Q: What is the target, and where does the antibody Fv sit on it? The starting sequences are these.

Target: MNFIHEQFRERTSATDIRRRHLVLDLTSASTPVPIGSVRRISPRMAEAYAGKSDKTIQRDLNELERMDLIERLPKGVQVRRERLRAFLPGRRPA

Fv: VH: EVQLVESGGGLVQPGGSLRLSCAASGYTDDYSKVHWVRQAPGKGLEWVGYNWAEDGFTNYNEKFKGRFTISSDKSKNTAYLQMNSLRAEDTAVYYCSRRDSRTGELYWGQGTLVTVSS VL: DIQMTQSPSSLSASVGDRVTITCRASQAISTSLAWYQQKPGKAPKLLIYSASSLQTGVPSRFSGSGSGTDFTLTISSLQPEDFATYYCQEYFSRRYTFGQGTKVEIK

This is the structural model for those sequences.
Amino acid sequence: MNFIHEQFRERTSATDIRRRHLVLDLTSASTPVPIGSVRRISPRMAEAYAGKSDKTIQRDLNELERMDLIERLPKGVQVRRERLRAFLPGRRPA
Amino acid sequence: EVQLVESGGGLVQPGGSLRLSCAASGYTDDYSKVHWVRQAPGKGLEWVGYNWAEDGFTNYNEKFKGRFTISSDKSKNTAYLQMNSLRAEDTAVYYCSRRDSRTGELYWGQGTLVTVSS
Amino acid sequence: DIQMTQSPSSLSASVGDRVTITCRASQAISTSLAWYQQKPGKAPKLLIYSASSLQTGVPSRFSGSGSGTDFTLTISSLQPEDFATYYCQEYFSRRYTFGQGTKVEIK
Repeated sequence: MNFIHEQFRERTSATDIRRRHLVLDLTSASTPVPIGSVRRISPRMAEAYAGKSDKTIQRDLNELERMDLIERLPKGVQVRRERLRAFLPGRRPA
Repeated sequence: EVQLVESGGGLVQPGGSLRLSCAASGYTDDYSKVHWVRQAPGKGLEWVGYNWAEDGFTNYNEKFKGRFTISSDKSKNTAYLQMNSLRAEDTAVYYCSRRDSRTGELYWGQGTLVTVSS
Repeated sequence: DIQMTQSPSSLSASVGDRVTITCRASQAISTSLAWYQQKPGKAPKLLIYSASSLQTGVPSRFSGSGSGTDFTLTISSLQPEDFATYYCQEYFSRRYTFGQGTKVEIK
């Protein structure tokens, strides 16, 4: 099981799904994502945040930070890849 | 221009209490963390804790938990550090610090001195 | 808890010197390390974040390196305004532990 999926295993609300997708899509960014660009990092994030305020984005980022999944840096938000690496390649046979 | 201003420091006897304030001006941001950091005279920096203004979420250095309470009032754009049962070793300059949740810019106040002396 | 140990505790150097300050974490912290500069009577100022990323507005003579447990702050050519105390800080553990500081004096 993917570390991100395990962190969200019992989190099944629409808000939880949006937050899981956000951290997954942030994982694809090679550099910190400026806060103003978060809603546009992928087509599904643009759709998920359609009609939602910047407050919703900020609450989502705060929760992801509390979960130790992201960090906020001067240049934007970034996934804490060391958390992901603890559960990647040396643990997967295929 | 963003400014953070701490206030409420002063001379207090051991066992006493003080409430410090950290008021932000030129800046309204309910979604940032407000950190408190202290520095005893001639000593290094020590993290005290933080509070998220938006929902009141708080995290403390365990050293201070139970004696210090961090809170905020969004309507006044102000964070607070309530210090109880003060000891001589709590003598320090207390700083607040915030990172703008939109721009990522980091701000510090100039600090307020708390002196605990019998 | 993570302990952060800086070395040296203090140093004296001349204008133009290359100055190196080290910081060691008691356990691996990846690159979740910041460096701060503090001048007497002033609040700390962020210099470096993510171990090696230079904060906007900080002179390029400052640089950081390291990952895991061993980190270095380098000032390539010391200037008179660089006399200060320097602190490392981990933000890996959510305890935000500072090192004890390194005082740099200009001769």

A: It is a DeoR family transcriptional regulator from a Chloroflexota bacterium, possibly just one domain. The heavy chain (HC) lies along a helix bearing Gln58, Asn62, Glu65 and Arg66, while the light chain (LC) reaches Leu73, Pro74 and Arg80. Binder residues carry HC or LC, the rest are the target's, and numbering is sequential along each chain. All structures and outcomes here are computed, not measured. Each design is compared with the reference, the best so far.

Q: Is LC Ser30→Ile expected to enhance or reduce affinity?

A: It is expected to reduce it. Either side chain in CDR-L1 rests against Glu82, but LC Tyr91 loses its contact with Leu73. A greasy group may be a poor neighbour for that carboxylate.

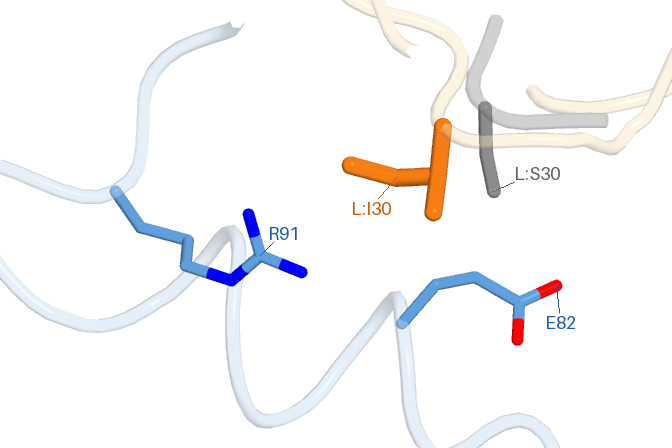
LC Ser30→Ile near Glu82 and Arg91, with the old side chain gray, the new one orange and target residues blue. The close-ups each come from a single predicted structure, whose polar contacts are dashed; the text follows the consensus of the predictions, so the two can differ.

Q: Should I prioritize HC Ser101→Pro + LC Ser50→Gly?

A: No, predicted binding falls sharply. HC Ser101 in CDR-H3 makes a backbone hydrogen bond to Gln58, and LC Ser50 grazes Glu71 and Leu73. The variant has no reliable placement. Proline may distort the loop, but either swap could be responsible.

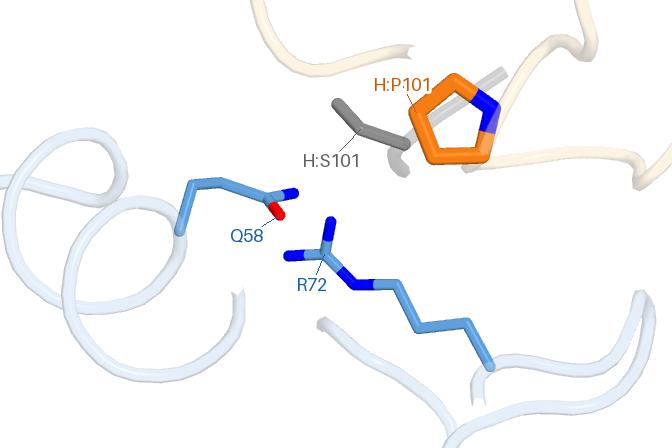
HC Ser101→Pro near Gln58 and Arg72.

Q: Would HC Arg102→Trp + LC Tyr91→His be a step backward?

A: No, a predicted step forward, and both swaps enter the reference. HC Arg102 only brushes Ile35 and Gln58, whereas tryptophan's broad ring lies against both, plus Gly36 and Asp54. LC His91 trades packing on Leu73 for a backbone hydrogen bond to Arg80. Either could supply the gain.

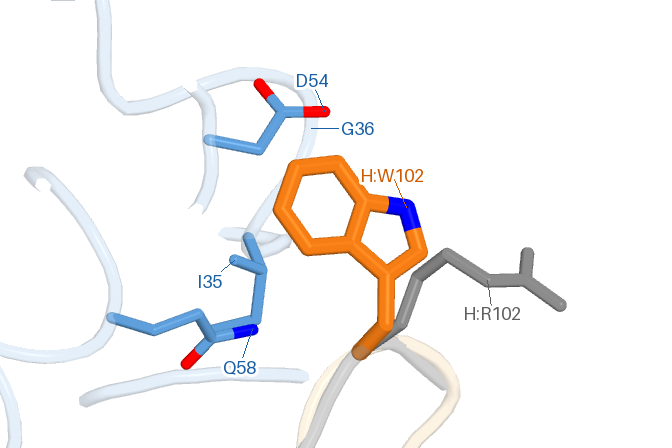
HC Arg102→Trp near Ile35, Gly36, Asp54 and Gln58.

Q: Does HC Glu54→Pro + LC Tyr49→Leu give a stronger or weaker binder?

A: Much weaker, by prediction, with no trustworthy pose. In the reference, HC Glu54 skims Arg59 and the framework residue LC Tyr49 covers Leu73 and Pro74. Proline might bend CDR-H2, but the two effects cannot be separated.

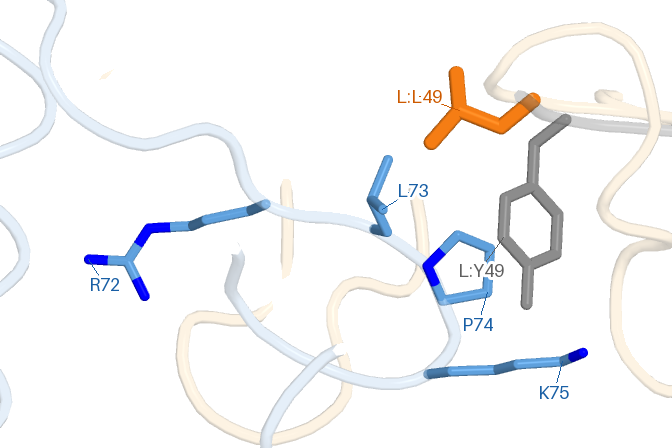
LC Tyr49→Leu near Arg72, Leu73, Pro74 and Lys75.

Q: Is HC Trp52→His + HC Phe57→Gln likely to enhance or reduce affinity?

A: A reduction is expected. HC Trp52 spans Asn62, Glu65 and Arg66, while histidine holds no lasting contact. HC Gln57 still meets Arg66, as phenylalanine does. Shrinking both CDR-H2 side chains may leave the helix poorly covered.

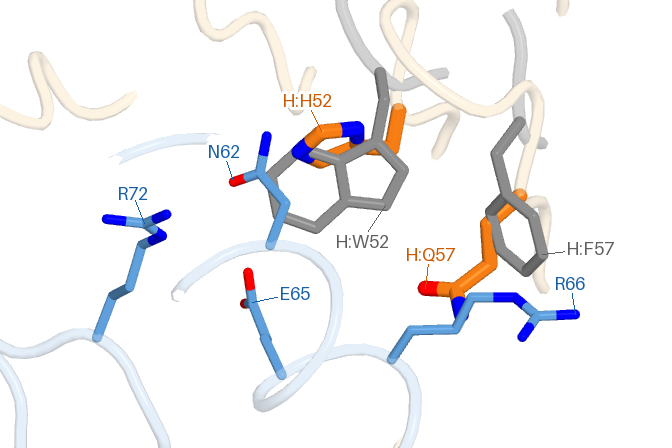
HC Trp52→His + HC Phe57→Gln near Asn62, Glu65 and Arg66.

Q: Does HC Trp52→Asn + HC Asp55→Pro deserve priority?

A: Not particularly; predicted binding is about unchanged. HC Asn52 only grazes Glu65, and HC Pro55 replaces a salt bridge to Arg66 with packing against Asn62 and Arg66. New hydrogen bonds, from HC Glu54's backbone to Asn62 and from LC Arg94 to Glu65's backbone, may offset the losses.

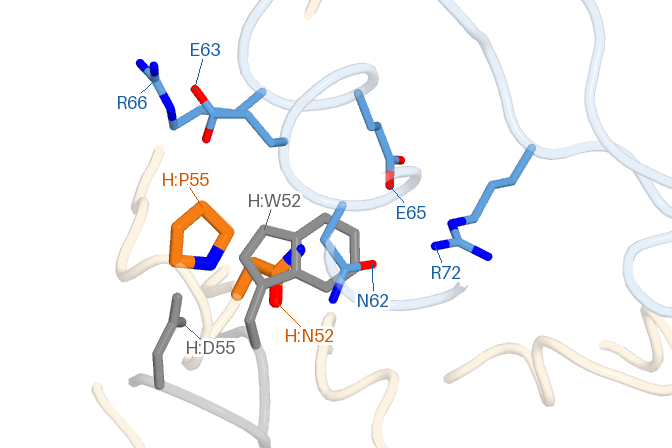
HC Trp52→Asn + HC Asp55→Pro near Asn62, Glu63, Glu65 and Arg66.

Q: Would HC Arg99→Gly + LC Phe92→Leu set the binder back?

A: Yes, modelled binding worsens greatly. HC Arg99 leans on Pro74, and glycine loses that contact. LC Leu92 keeps the backbone hydrogen bond to Arg80 and adds packing against Glu82. That makes glycine, which could also loosen CDR-H3, the likelier cause.

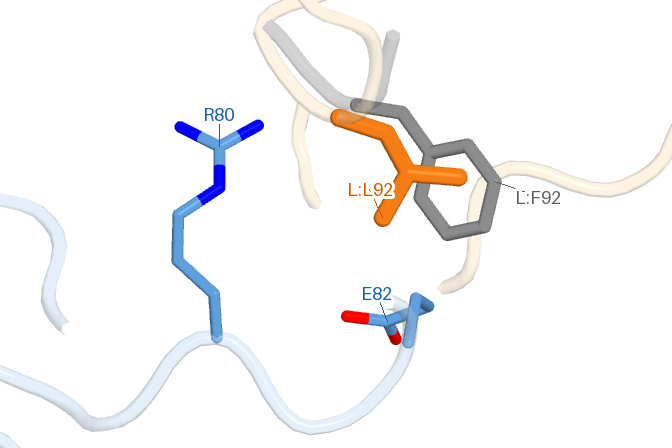
LC Phe92→Leu near Arg80 and Glu82, with the old binder laid onto the new pose.

Q: With HC Phe57→Trp + HC Ser101→Asn, is the binder stronger or weaker?

A: Stronger in the prediction, so both swaps join the reference. HC Trp57 keeps the contact with Arg66, offering its flat charged group a larger ring. HC Asn101 gives up serine's backbone hydrogen bonds to Gln58 and Arg72, but retains a side-chain bond to Gln58 and nestles against Ile35, Gln58 and Arg72. HC Trp102 comes off Gln58. Fuller packing may explain the pair's gain.

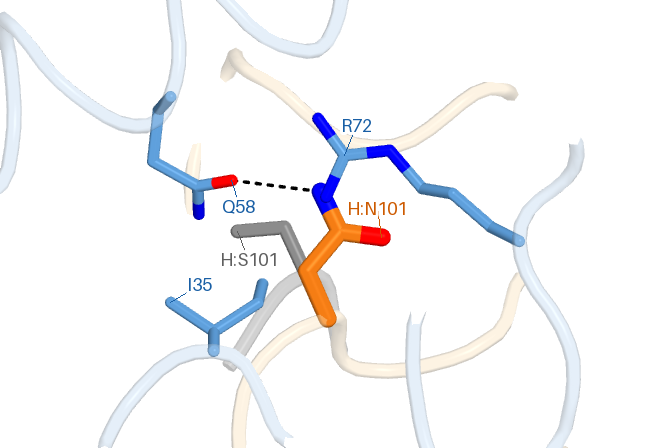
HC Ser101→Asn near Ile35, Gln58 and Arg72.

Q: Is LC Arg94→Tyr expected to raise or lower affinity?

A: It is expected to lower it. This CDR-L3 arginine lies against Arg66 and hydrogen-bonds to its backbone, whereas tyrosine finds no stable partner. LC His91 regains a backbone bond to Arg80, apparently too little to replace arginine's long, flexible donor.

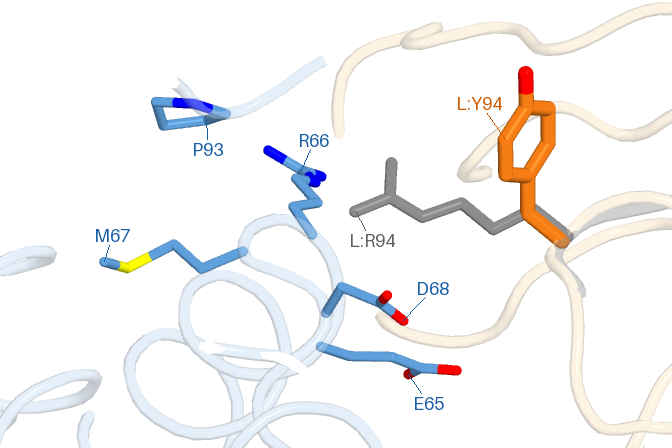
LC Arg94→Tyr near Glu65, Arg66, Met67 and Asp68.

Q: Should HC Gly104→Lys be high on my list?

A: No, computed binding drops. Glycine scarcely reaches Pro74, while lysine presses against Pro74 and Lys75. HC Glu54 gains contact with Arg59, but HC Asn101 leaves Arg72. The added bulk may shift CDR-H3, and a positive charge may sit poorly beside Lys75.

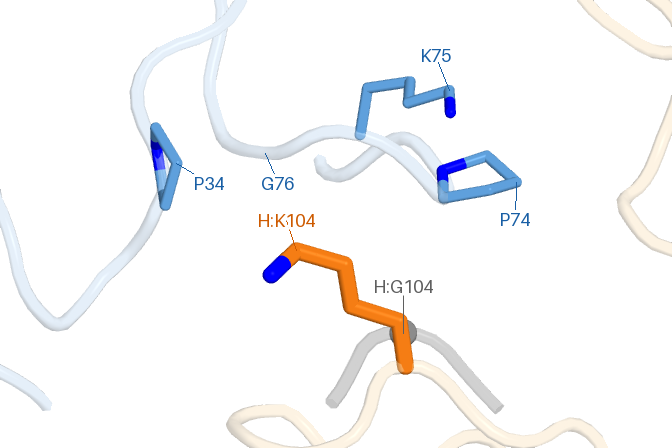
HC Gly104→Lys near Pro74, Lys75 and Gly76.

Q: Would HC Trp52→Arg be a step backward?

A: No, it is a predicted advance and becomes the reference. Tryptophan rests on Asn62, Glu65 and Arg66; arginine hydrogen-bonds to Asn62's side chain and backbone and forms a salt bridge with Glu65. HC Glu54 also gains a bond to Asn62. These seem to outweigh the like charges of nearby Arg66 and Arg72, and HC Asn101's lost bond to Gln58.

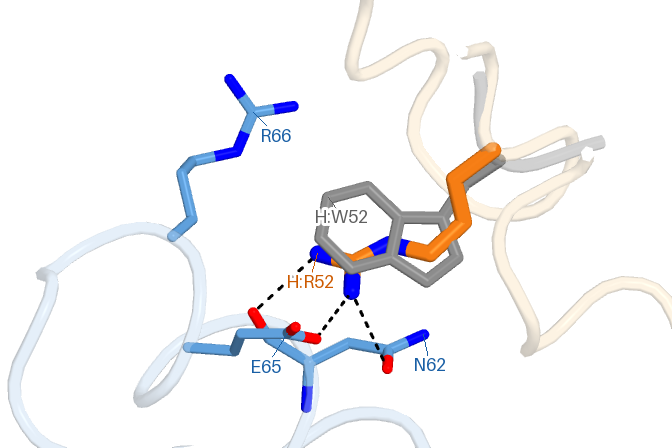
HC Trp52→Arg near Asn62, Glu65 and Arg66.

Q: Would you call HC Thr103→Ser + LC Phe92→Asp stronger or weaker?

A: Neither; predicted binding is comparable. HC residue 103 just brushes Pro74 either way. LC Asp92 exchanges a backbone hydrogen bond to Arg80 for a salt bridge, but approaches the like-charged Asp68. LC Ser93 gains a bond to Glu65 as LC His91 loses one to Glu71. The trades appear to cancel.

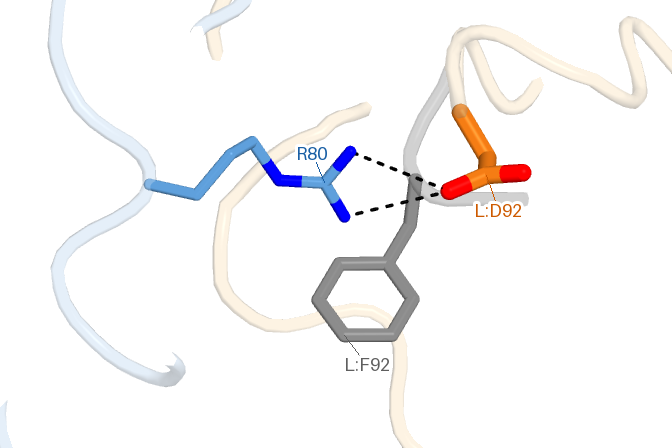
LC Phe92→Asp near Arg80.

Q: Is HC Tyr31→Arg + HC Arg52→Leu expected to enhance or reduce affinity?

A: It is expected to reduce it steeply. HC Arg31 in CDR-H1 keeps tyrosine's contacts with Lys55, Gln58 and Asn62, but brings positive charge near Lys55 and Arg59. HC Leu52 touches Asn62 without the hydrogen bonds or the Glu65 salt bridge. Both swaps plausibly hurt, despite a new salt bridge from HC Glu54 to Arg59.

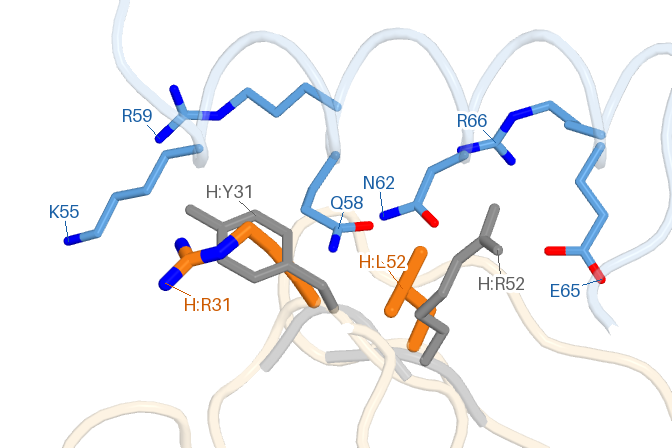
HC Tyr31→Arg + HC Arg52→Leu near Lys55, Arg59, Asn62 and Glu65.

Q: Should I prioritize HC Tyr31→Leu + LC Tyr49→Ile?

A: There is no particular reason, as modelled binding hardly moves. HC Leu31 loses Lys55 but keeps Gln58 and the backbone bond to Asn62. LC Ile49 still covers Leu73 and Pro74, and HC Asn101 and HC Trp102 regain contacts with Gln58. Neither ring seems essential.

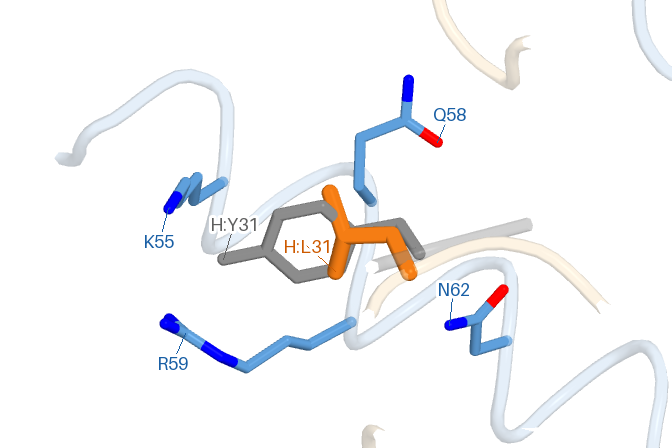
HC Tyr31→Leu near Lys55, Gln58, Arg59 and Asn62.

Q: Would HC Asp55→Gly + HC Trp57→Tyr be a step backward?

A: Yes, a large one in the prediction. Glycine forfeits aspartate's salt bridge and backbone bond to Arg66. HC Tyr57 reaches Arg66 but, unlike tryptophan, not Glu65, and HC Arg52 loses its bonds to Asn62. Since the earlier HC Pro55 design holds level without that salt bridge, a floppier loop may be part of the cost.

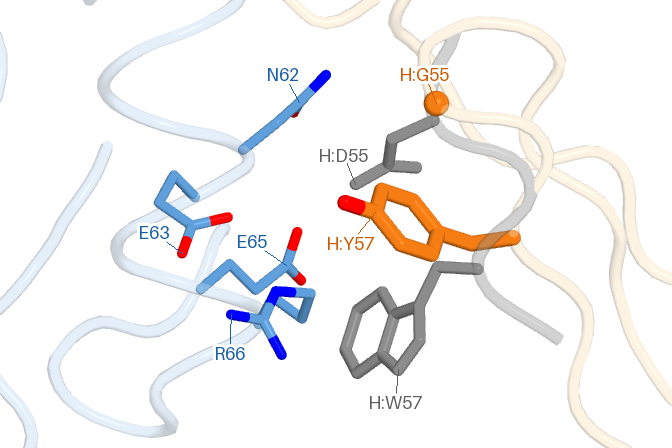
HC Asp55→Gly + HC Trp57→Tyr near Asn62, Glu63, Glu65 and Arg66.

Q: Which design is best overall?

A: The one carrying HC Trp52→Arg + HC Phe57→Trp + HC Ser101→Asn + HC Arg102→Trp + LC Tyr91→His. It is predicted to bind far better than the start, with a confidently modelled interface.

Its sequence: VH: EVQLVESGGGLVQPGGSLRLSCAASGYTDDYSKVHWVRQAPGKGLEWVGYNRAEDGWTNYNEKFKGRFTISSDKSKNTAYLQMNSLRAEDTAVYYCSRRDNWTGELYWGQGTLVTVSS VL: DIQMTQSPSSLSASVGDRVTITCRASQAISTSLAWYQQKPGKAPKLLIYSASSLQTGVPSRFSGSGSGTDFTLTISSLQPEDFATYYCQEHFSRRYTFGQGTKVEIK

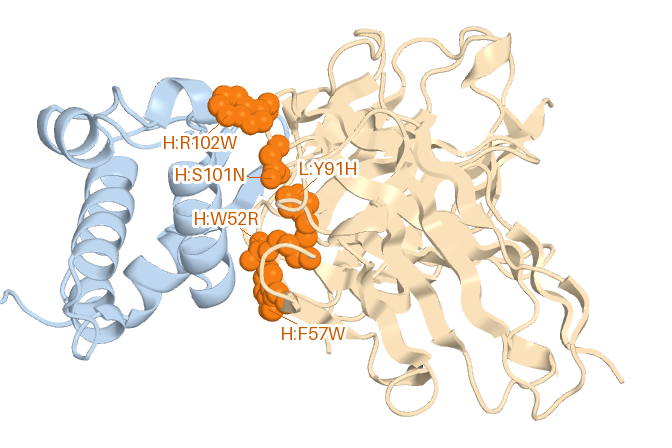
The whole final complex, with the target pale blue, the binder pale orange and side chains that differ from the start as orange spheres.

Q: What does this target want from a binder?

A: The predictions favor arginine at HC 52, bonding to Asn62 and Glu65, and at LC 94, reaching Arg66's backbone; single swaps support both. Paired swaps suggest a large ring at HC 57 and aspartate at HC 55 against Arg66, with HC Asn101 and HC Trp102 around Ile35 and LC His91 bonding to Glu71. They also favor keeping HC Arg99 on Pro74, a hydrophobic side chain at LC 49 over Leu73 and Pro74, and an uncharged one at HC 31.

They disfavor isoleucine at LC 30 and lysine at HC 104. More tentatively, they argue against positive charge beside Lys55 and Arg59, glycine at HC 55 or 99, and proline at HC 54 or 101.